A lysine near the start of this target chain is the most distinctive feature of the site. It sits just ahead of a greasy strand, and in the starting model the antibody surrounds it with both acidic and aromatic side chains. The target is TFB5 from the fungus Wallemia, a small subunit of TFIIH, the complex that serves both transcription and DNA repair. The binder is an antibody Fv, a paired VH and VL. The structures and the outcomes below are all computed, and nothing here has been measured.

Target sequence: MVKASKGILISCDPAVKQIILNLNDRKRFIIQDLDLQHILVSPDSVQTIKFEVEKELERNTFQILD

Starting design, VH and VL: VH: QVQLVQSGAEVKKPGSSVKVSCKASGGNFREYLFSWVRQAPGQGLEWMGWILPIGGITNYAQKFQGRVIITADESSNTAYMELNSLKSEDTAVYYCAKESVVIIINDYGFDLTYDEIWGQGTMVTVSS VL: DIVLTQTPLSLPVSLGDQASISCRSSQSLLDSNGNSYLHWYLQKPGQSPKLLIYKASNRYSGVPDRFSGSGSGTDFTLKISRVEAEDLGVYFCSQDLLFGYETFGAGTKLELK

Binder residues carry the prefix H: or L:, and residues without a prefix belong to the target. Numbering runs sequentially along each chain, so it follows no antibody scheme. The lysine is K6. In the starting model it forms salt bridges with H:E99, L:D96 and L:E102, while H:L33, H:W50 and L:F99 lie against it. Next to it, the long third heavy-chain loop (CDR-H3) runs along the strand I8 to S11, pairing backbone to backbone through H:V101, H:I103 and H:I105.

The first step is I to P at position H:103, in the middle of CDR-H3. Predicted affinity falls, and the starting design stays in place. The isoleucine touches I8 and V46, and its backbone bonds to L9 and S11. With proline, the model no longer places the loop confidently. Proline cannot offer the full backbone hydrogen bonding of other residues, which probably disrupts the pairing.

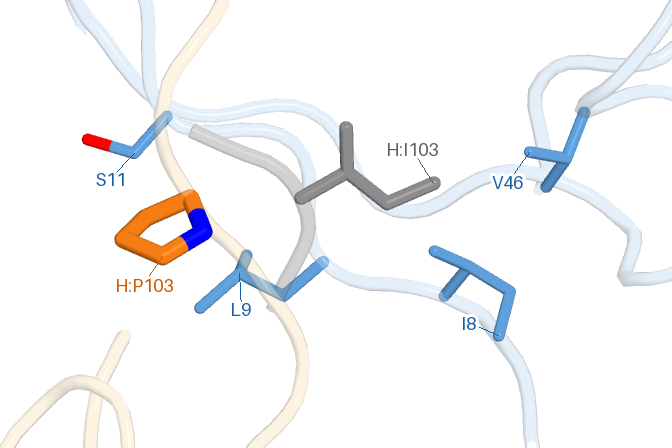
H: I to P at position 103, with target residues I8, L9, S11 and V46; the old side chain is gray, the new one orange and the target blue. Dashes in these pictures mark polar contacts in a single prediction; the text follows the consensus of the predictions, so the two can differ.

Next come two replacements together: I to V at position H:54, in CDR-H2, and Y to F at position H:114, late in CDR-H3. The pair is predicted to improve binding and becomes the best design so far. Valine keeps the contacts with L9 and H38 and adds L34. Phenylalanine now rests on V2 and K3, where the tyrosine had no steady contact. A less polar ring may suit that spot, but the two changes are not separated.

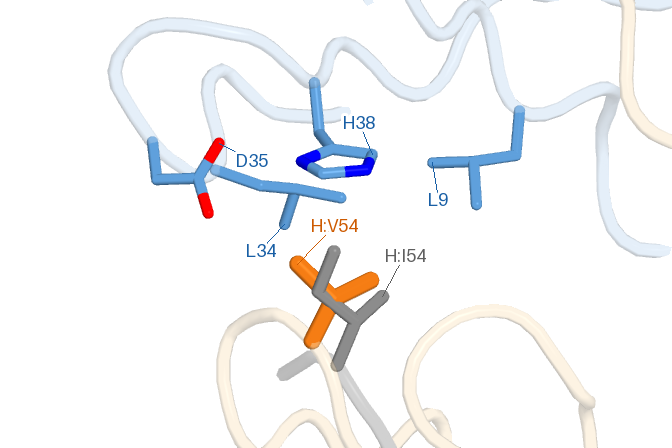
H: I to V at position 54, beside L9, L34, D35 and H38.

The following step joins F to K at position H:110, in CDR-H3, with K to W at position L:55, in CDR-L2. There is a predicted loss, so neither is kept. H:F110 lies across K50, V53 and E54, and the lysine that replaces it holds no steady contact. L:K55 gives up a side-chain hydrogen bond to the backbone of V2, and the whole pose shifts. Putting a positive charge near K50 in place of an aromatic ring is a likely part of the problem, though tryptophan may share the blame.

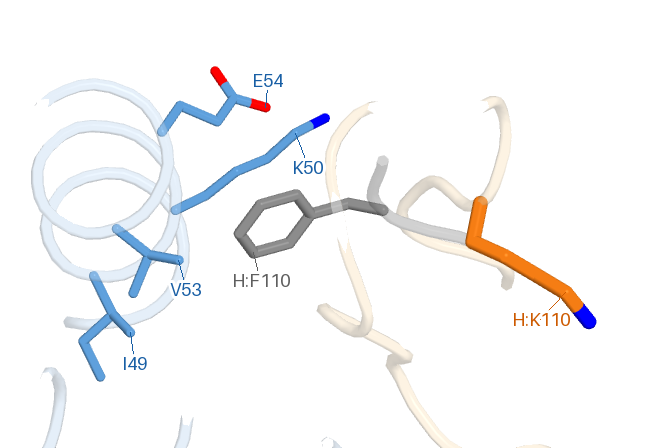
H: F to K at position 110, with I49, K50, V53 and E54.

Two heavy-chain residues are then altered: L to I at position H:52, in CDR-H2, and V to A at position H:102, in CDR-H3. Together they are predicted to impair binding, and the best design so far is unchanged. Isoleucine still reaches L40, as leucine did. Alanine, however, makes only a marginal contact with L9, where valine sat firmly. The smaller side chain probably leaves that contact underfilled, but the pair was tried only as a pair.

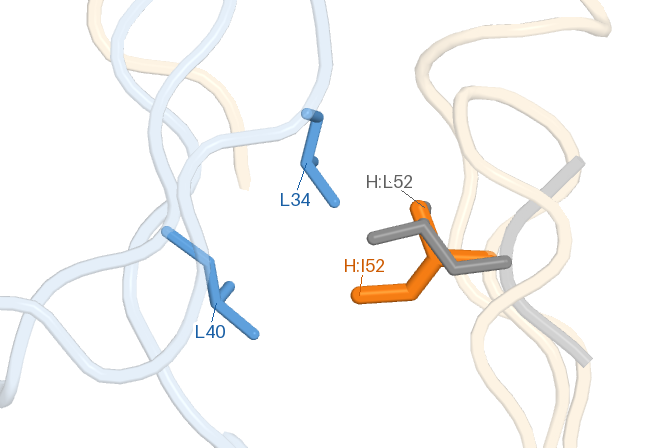
H: L to I at position 52, near L34 and L40.

E to K at position H:99, in CDR-H3, is tried alone. Predicted affinity falls, and the glutamate stays. It forms a salt bridge with K6; the lysine finds no steady partner, and the pose moves so that H:L33 and H:W50 also leave K6. Like charges repel, which is the simplest reading of this result.

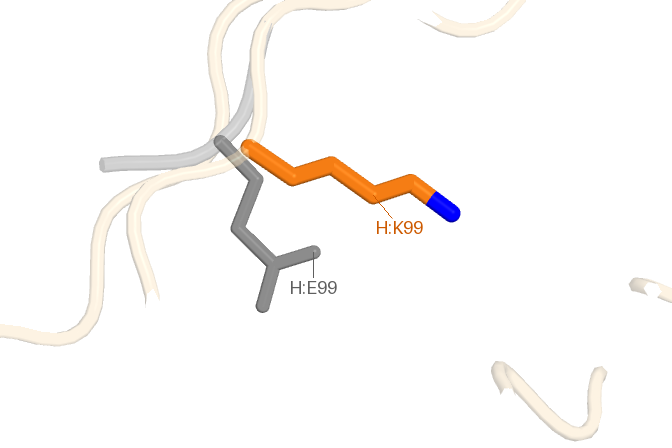
H: E to K at position 99, with the old binder laid onto the new pose; no target residue is close enough to be drawn.

Another single replacement follows, I to T at position H:104, in CDR-H3. It brings a predicted gain and is carried forward. Both side chains only graze S11, and no other contact changes, so the modelled interface does not explain the improvement.

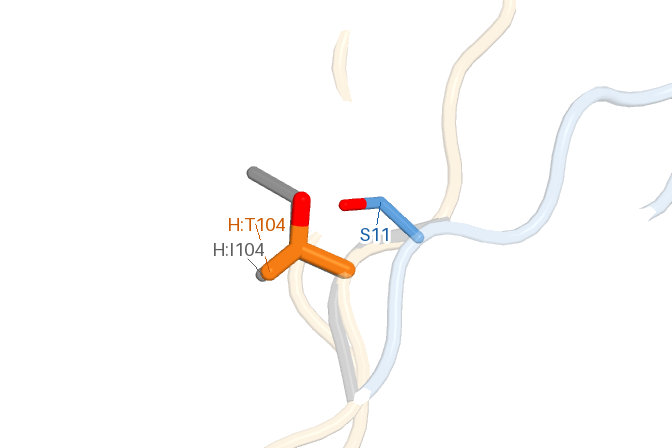
H: I to T at position 104, beside S11.

L to I at position H:52 returns, now with Y to W at position L:54, a framework residue next to CDR-L2. The predicted loss is large, and both are dropped. Tryptophan still covers M1, V2 and K3, but the hydrogen bond from the tyrosine side chain to the backbone of M1 is gone. L:F99 also loses its contact with L40. The missing tyrosine hydroxyl is a plausible cause, although the change at H:52 cannot be ruled out.

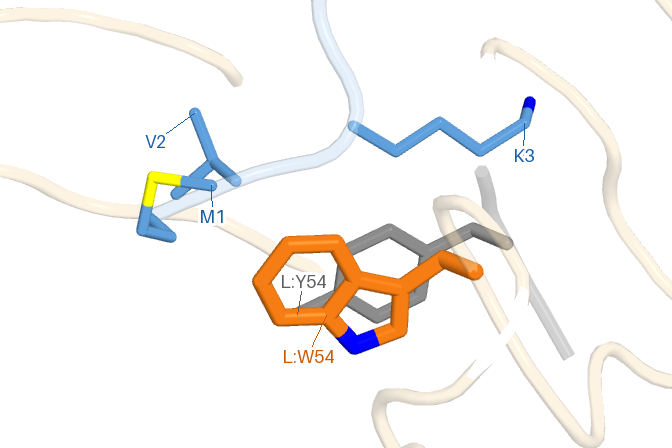
L: Y to W at position 54, with M1, V2 and K3.

V to I at position H:102 is a modest increase in size. Predicted affinity is essentially unchanged, so the valine remains for now. Both side chains rest on L9, and the two are close enough in shape and greasiness that a flat result is unsurprising.

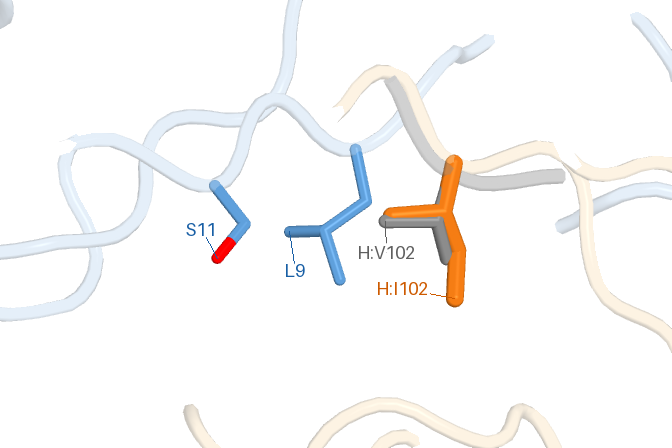
H: V to I at position 102, with L9 and S11.

On the light chain, N to D at position L:58, in CDR-L2, also leaves predicted binding about where it was, and it is not adopted. The asparagine lies against M1, while the aspartate makes only slight contact there. This edge contact seems to carry little weight.

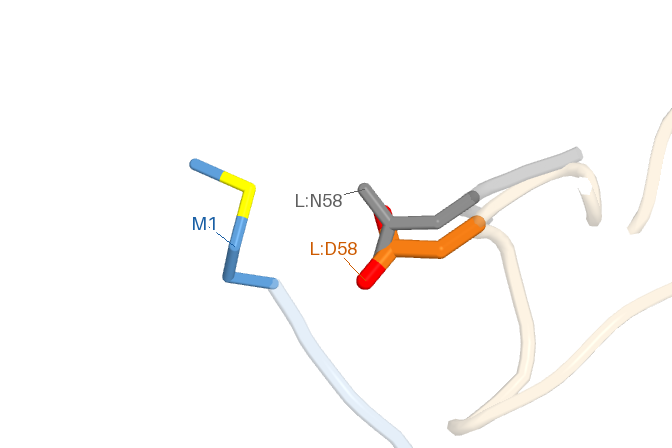
L: N to D at position 58, beside M1.

Four replacements now arrive at once: V to I at position H:102 and D to E at position H:115, both in CDR-H3, Y to E at position L:37, in CDR-L1, and Y to R at position L:101, in CDR-L3. The set is predicted to improve binding and becomes the best design so far. Isoleucine again sits on L9. L:E37 touches S5 less than the tyrosine did, and neither H:115 nor L:101 has a steady contact before or after. L:D96 even loses its salt bridge with K6. The contacts do not account for the gain, and since the change at H:102 was neutral alone, the benefit belongs to the set rather than to any one member.

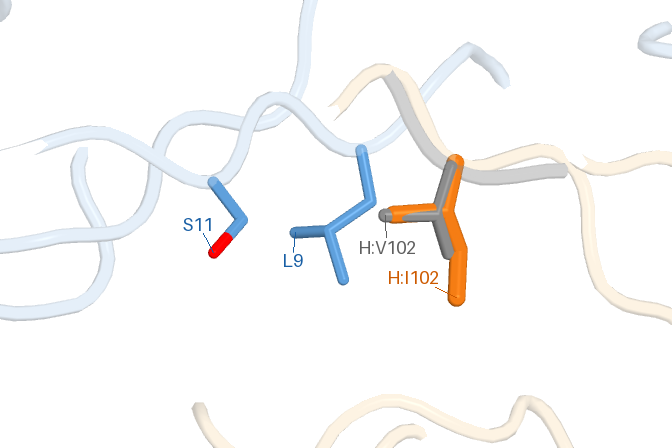
H: V to I at position 102, one of the four replacements, with L9 and S11.

Another group of four combines R to Y at position H:30, in CDR-H1, G to D at position H:55, in CDR-H2, N to V at position L:33, in CDR-L1, and D to Q at position L:96, in CDR-L3. Predicted affinity falls sharply, and none is kept. Before the change, H:R30 forms a salt bridge with D35, L:N33 lies on D44, and L:D96 bonds to S5. Afterwards the model cannot settle on a placement for the binder. Losing the charge pair with D35 is a likely contributor, but the shares cannot be divided.

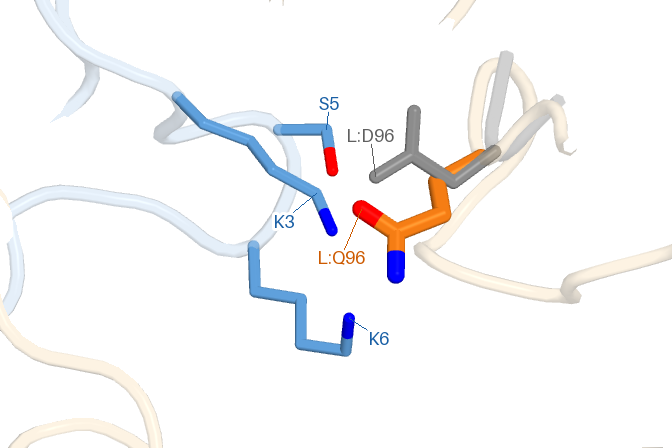
L: D to Q at position 96, laid onto the earlier design's pose, with K3, S5 and K6.

I to Y at position H:105, in CDR-H3, is tested on its own. It is predicted to impair binding, and the isoleucine stays. That residue nestles among I10, C12 and V16. Tyrosine keeps the backbone bond to S11 and the contact with V16, but swaps I10 and C12 for V53 and L57, while H:F110 loses E54. The ring is probably too bulky for the original pocket.

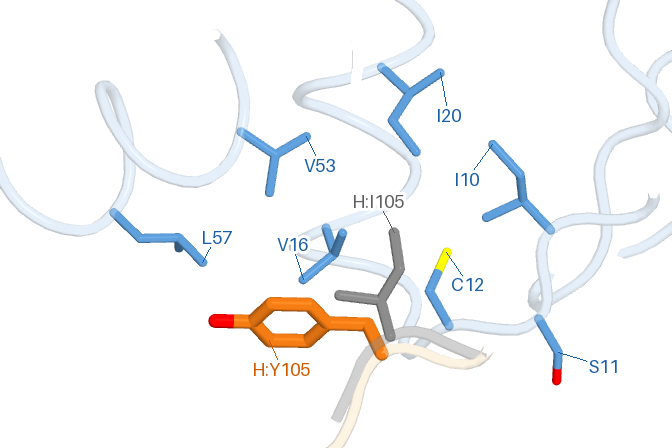
H: I to Y at position 105, with I10, S11, C12, V16, I20, V53 and L57.

E to F at position H:99 is paired with I to L at position H:102, both in CDR-H3. A large predicted loss follows, and the best design so far stands. The salt bridge with K6 disappears, and phenylalanine has only a faint contact with K3. Leucine still touches L9. Losing the negative charge is the likelier cause, though leucine's part is untested.

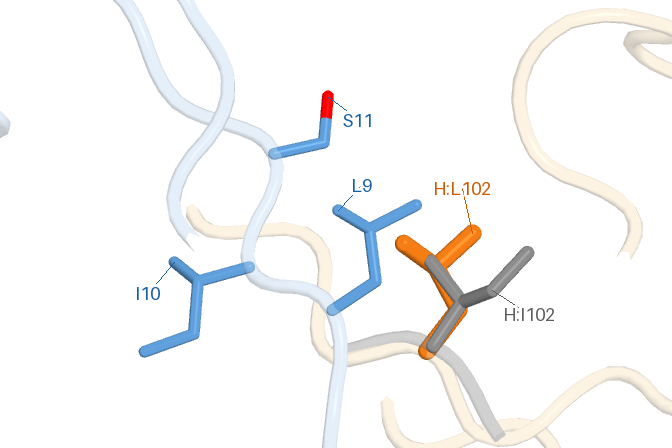
H: I to L at position 102, with L9, I10 and S11.

I to L at position H:103, in CDR-H3, is joined by K to N at position L:55, in CDR-L2. Predicted affinity rises, and both are carried forward. Leucine keeps the backbone bonds to L9 and S11 while its side chain trades I8 and V46 for I10. Asparagine keeps the side-chain bond to the backbone of V2, and H:L112 gains I8. Preserving the bonds at both positions probably helps, but neither replacement can claim the gain.

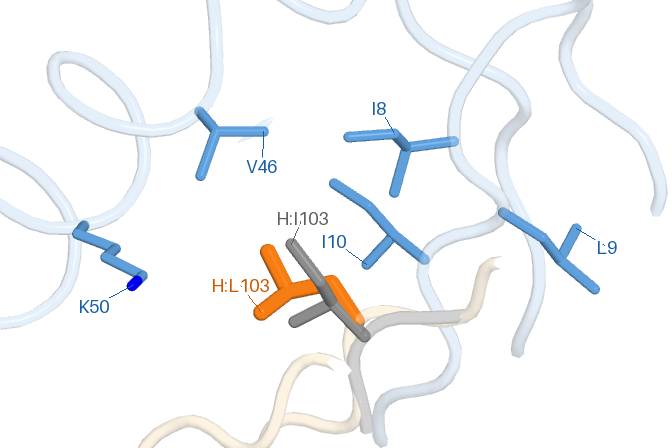
H: I to L at position 103, with I8, L9, I10, V46 and K50.

L to I at position H:52 appears once more, this time with F to P at position H:114, near the end of CDR-H3. The pair is predicted to impair binding severely, and it is rejected. H:F114 rests on V2 and K3, and H:L52 on L40; with both changed, the binder has no dependable placement. Proline removes the aromatic ring and stiffens the loop, a plausible reason that the pairing leaves unproven.

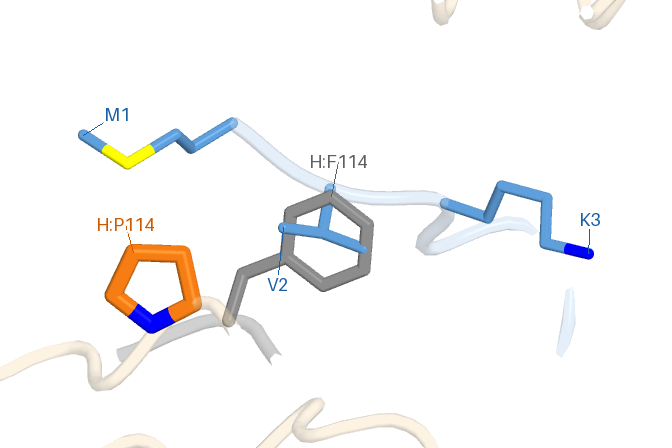
H: F to P at position 114, with M1, V2 and K3.

Finally, I to Y at position H:102 is made alone. The predicted loss is large, and the isoleucine stays. Tyrosine still touches L9, so the contacts alone do not explain the drop; its larger, more polar side chain may simply fit poorly there.

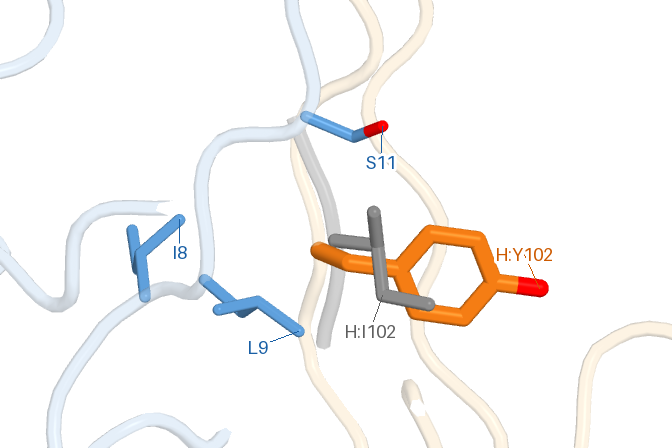
H: I to Y at position 102, with I8, L9 and S11.

The overall best is therefore the design that took on leucine at H:103 and asparagine at L:55, and it is predicted to bind far better than the start.

Final design, VH and VL: VH: QVQLVQSGAEVKKPGSSVKVSCKASGGNFREYLFSWVRQAPGQGLEWMGWILPVGGITNYAQKFQGRVIITADESSNTAYMELNSLKSEDTAVYYCAKESVILTINDYGFDLTFEEIWGQGTMVTVSS VL: DIVLTQTPLSLPVSLGDQASISCRSSQSLLDSNGNSELHWYLQKPGQSPKLLIYNASNRYSGVPDRFSGSGSGTDFTLKISRVEAEDLGVYFCSQDLLFGRETFGAGTKLELK

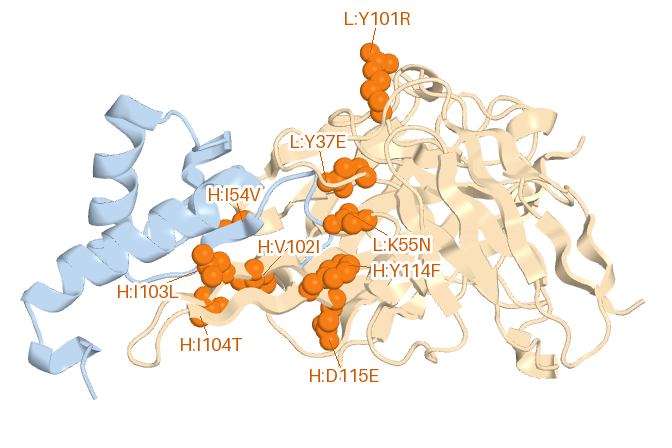
The whole final complex, target pale blue and binder pale orange, with side chains that differ from the start shown as orange spheres.

What this target wants, as far as the predictions favor anything, is a CDR-H3 that pairs with the strand I8 to S11 and keeps its greasy side chains modest in size. At H:102, valine and isoleucine serve about equally beside L9, tyrosine is strongly disfavored, and alanine and leucine appear only in losing pairs. At H:103, isoleucine or leucine works and proline does not. H:105 favors isoleucine over tyrosine among I10, C12 and V16.

K6 calls for a negative charge at H:99: lysine there is predicted to hurt, and phenylalanine fell in a pair. Around the rim, aromatic rings look useful at H:110, against K50 and V53, and at H:114, against V2 and K3, though the evidence comes from combined changes. The same doubt applies to keeping tyrosine at L:54, arginine at H:30 opposite D35, and leucine at H:52, where isoleucine was never tried alone. At L:55, a side chain that can bond to the backbone of V2 seems preferable to tryptophan. The main things to avoid are positive charge facing K6, proline in the pairing stretch of CDR-H3, and bulky rings where the strand accepts only compact, greasy side chains.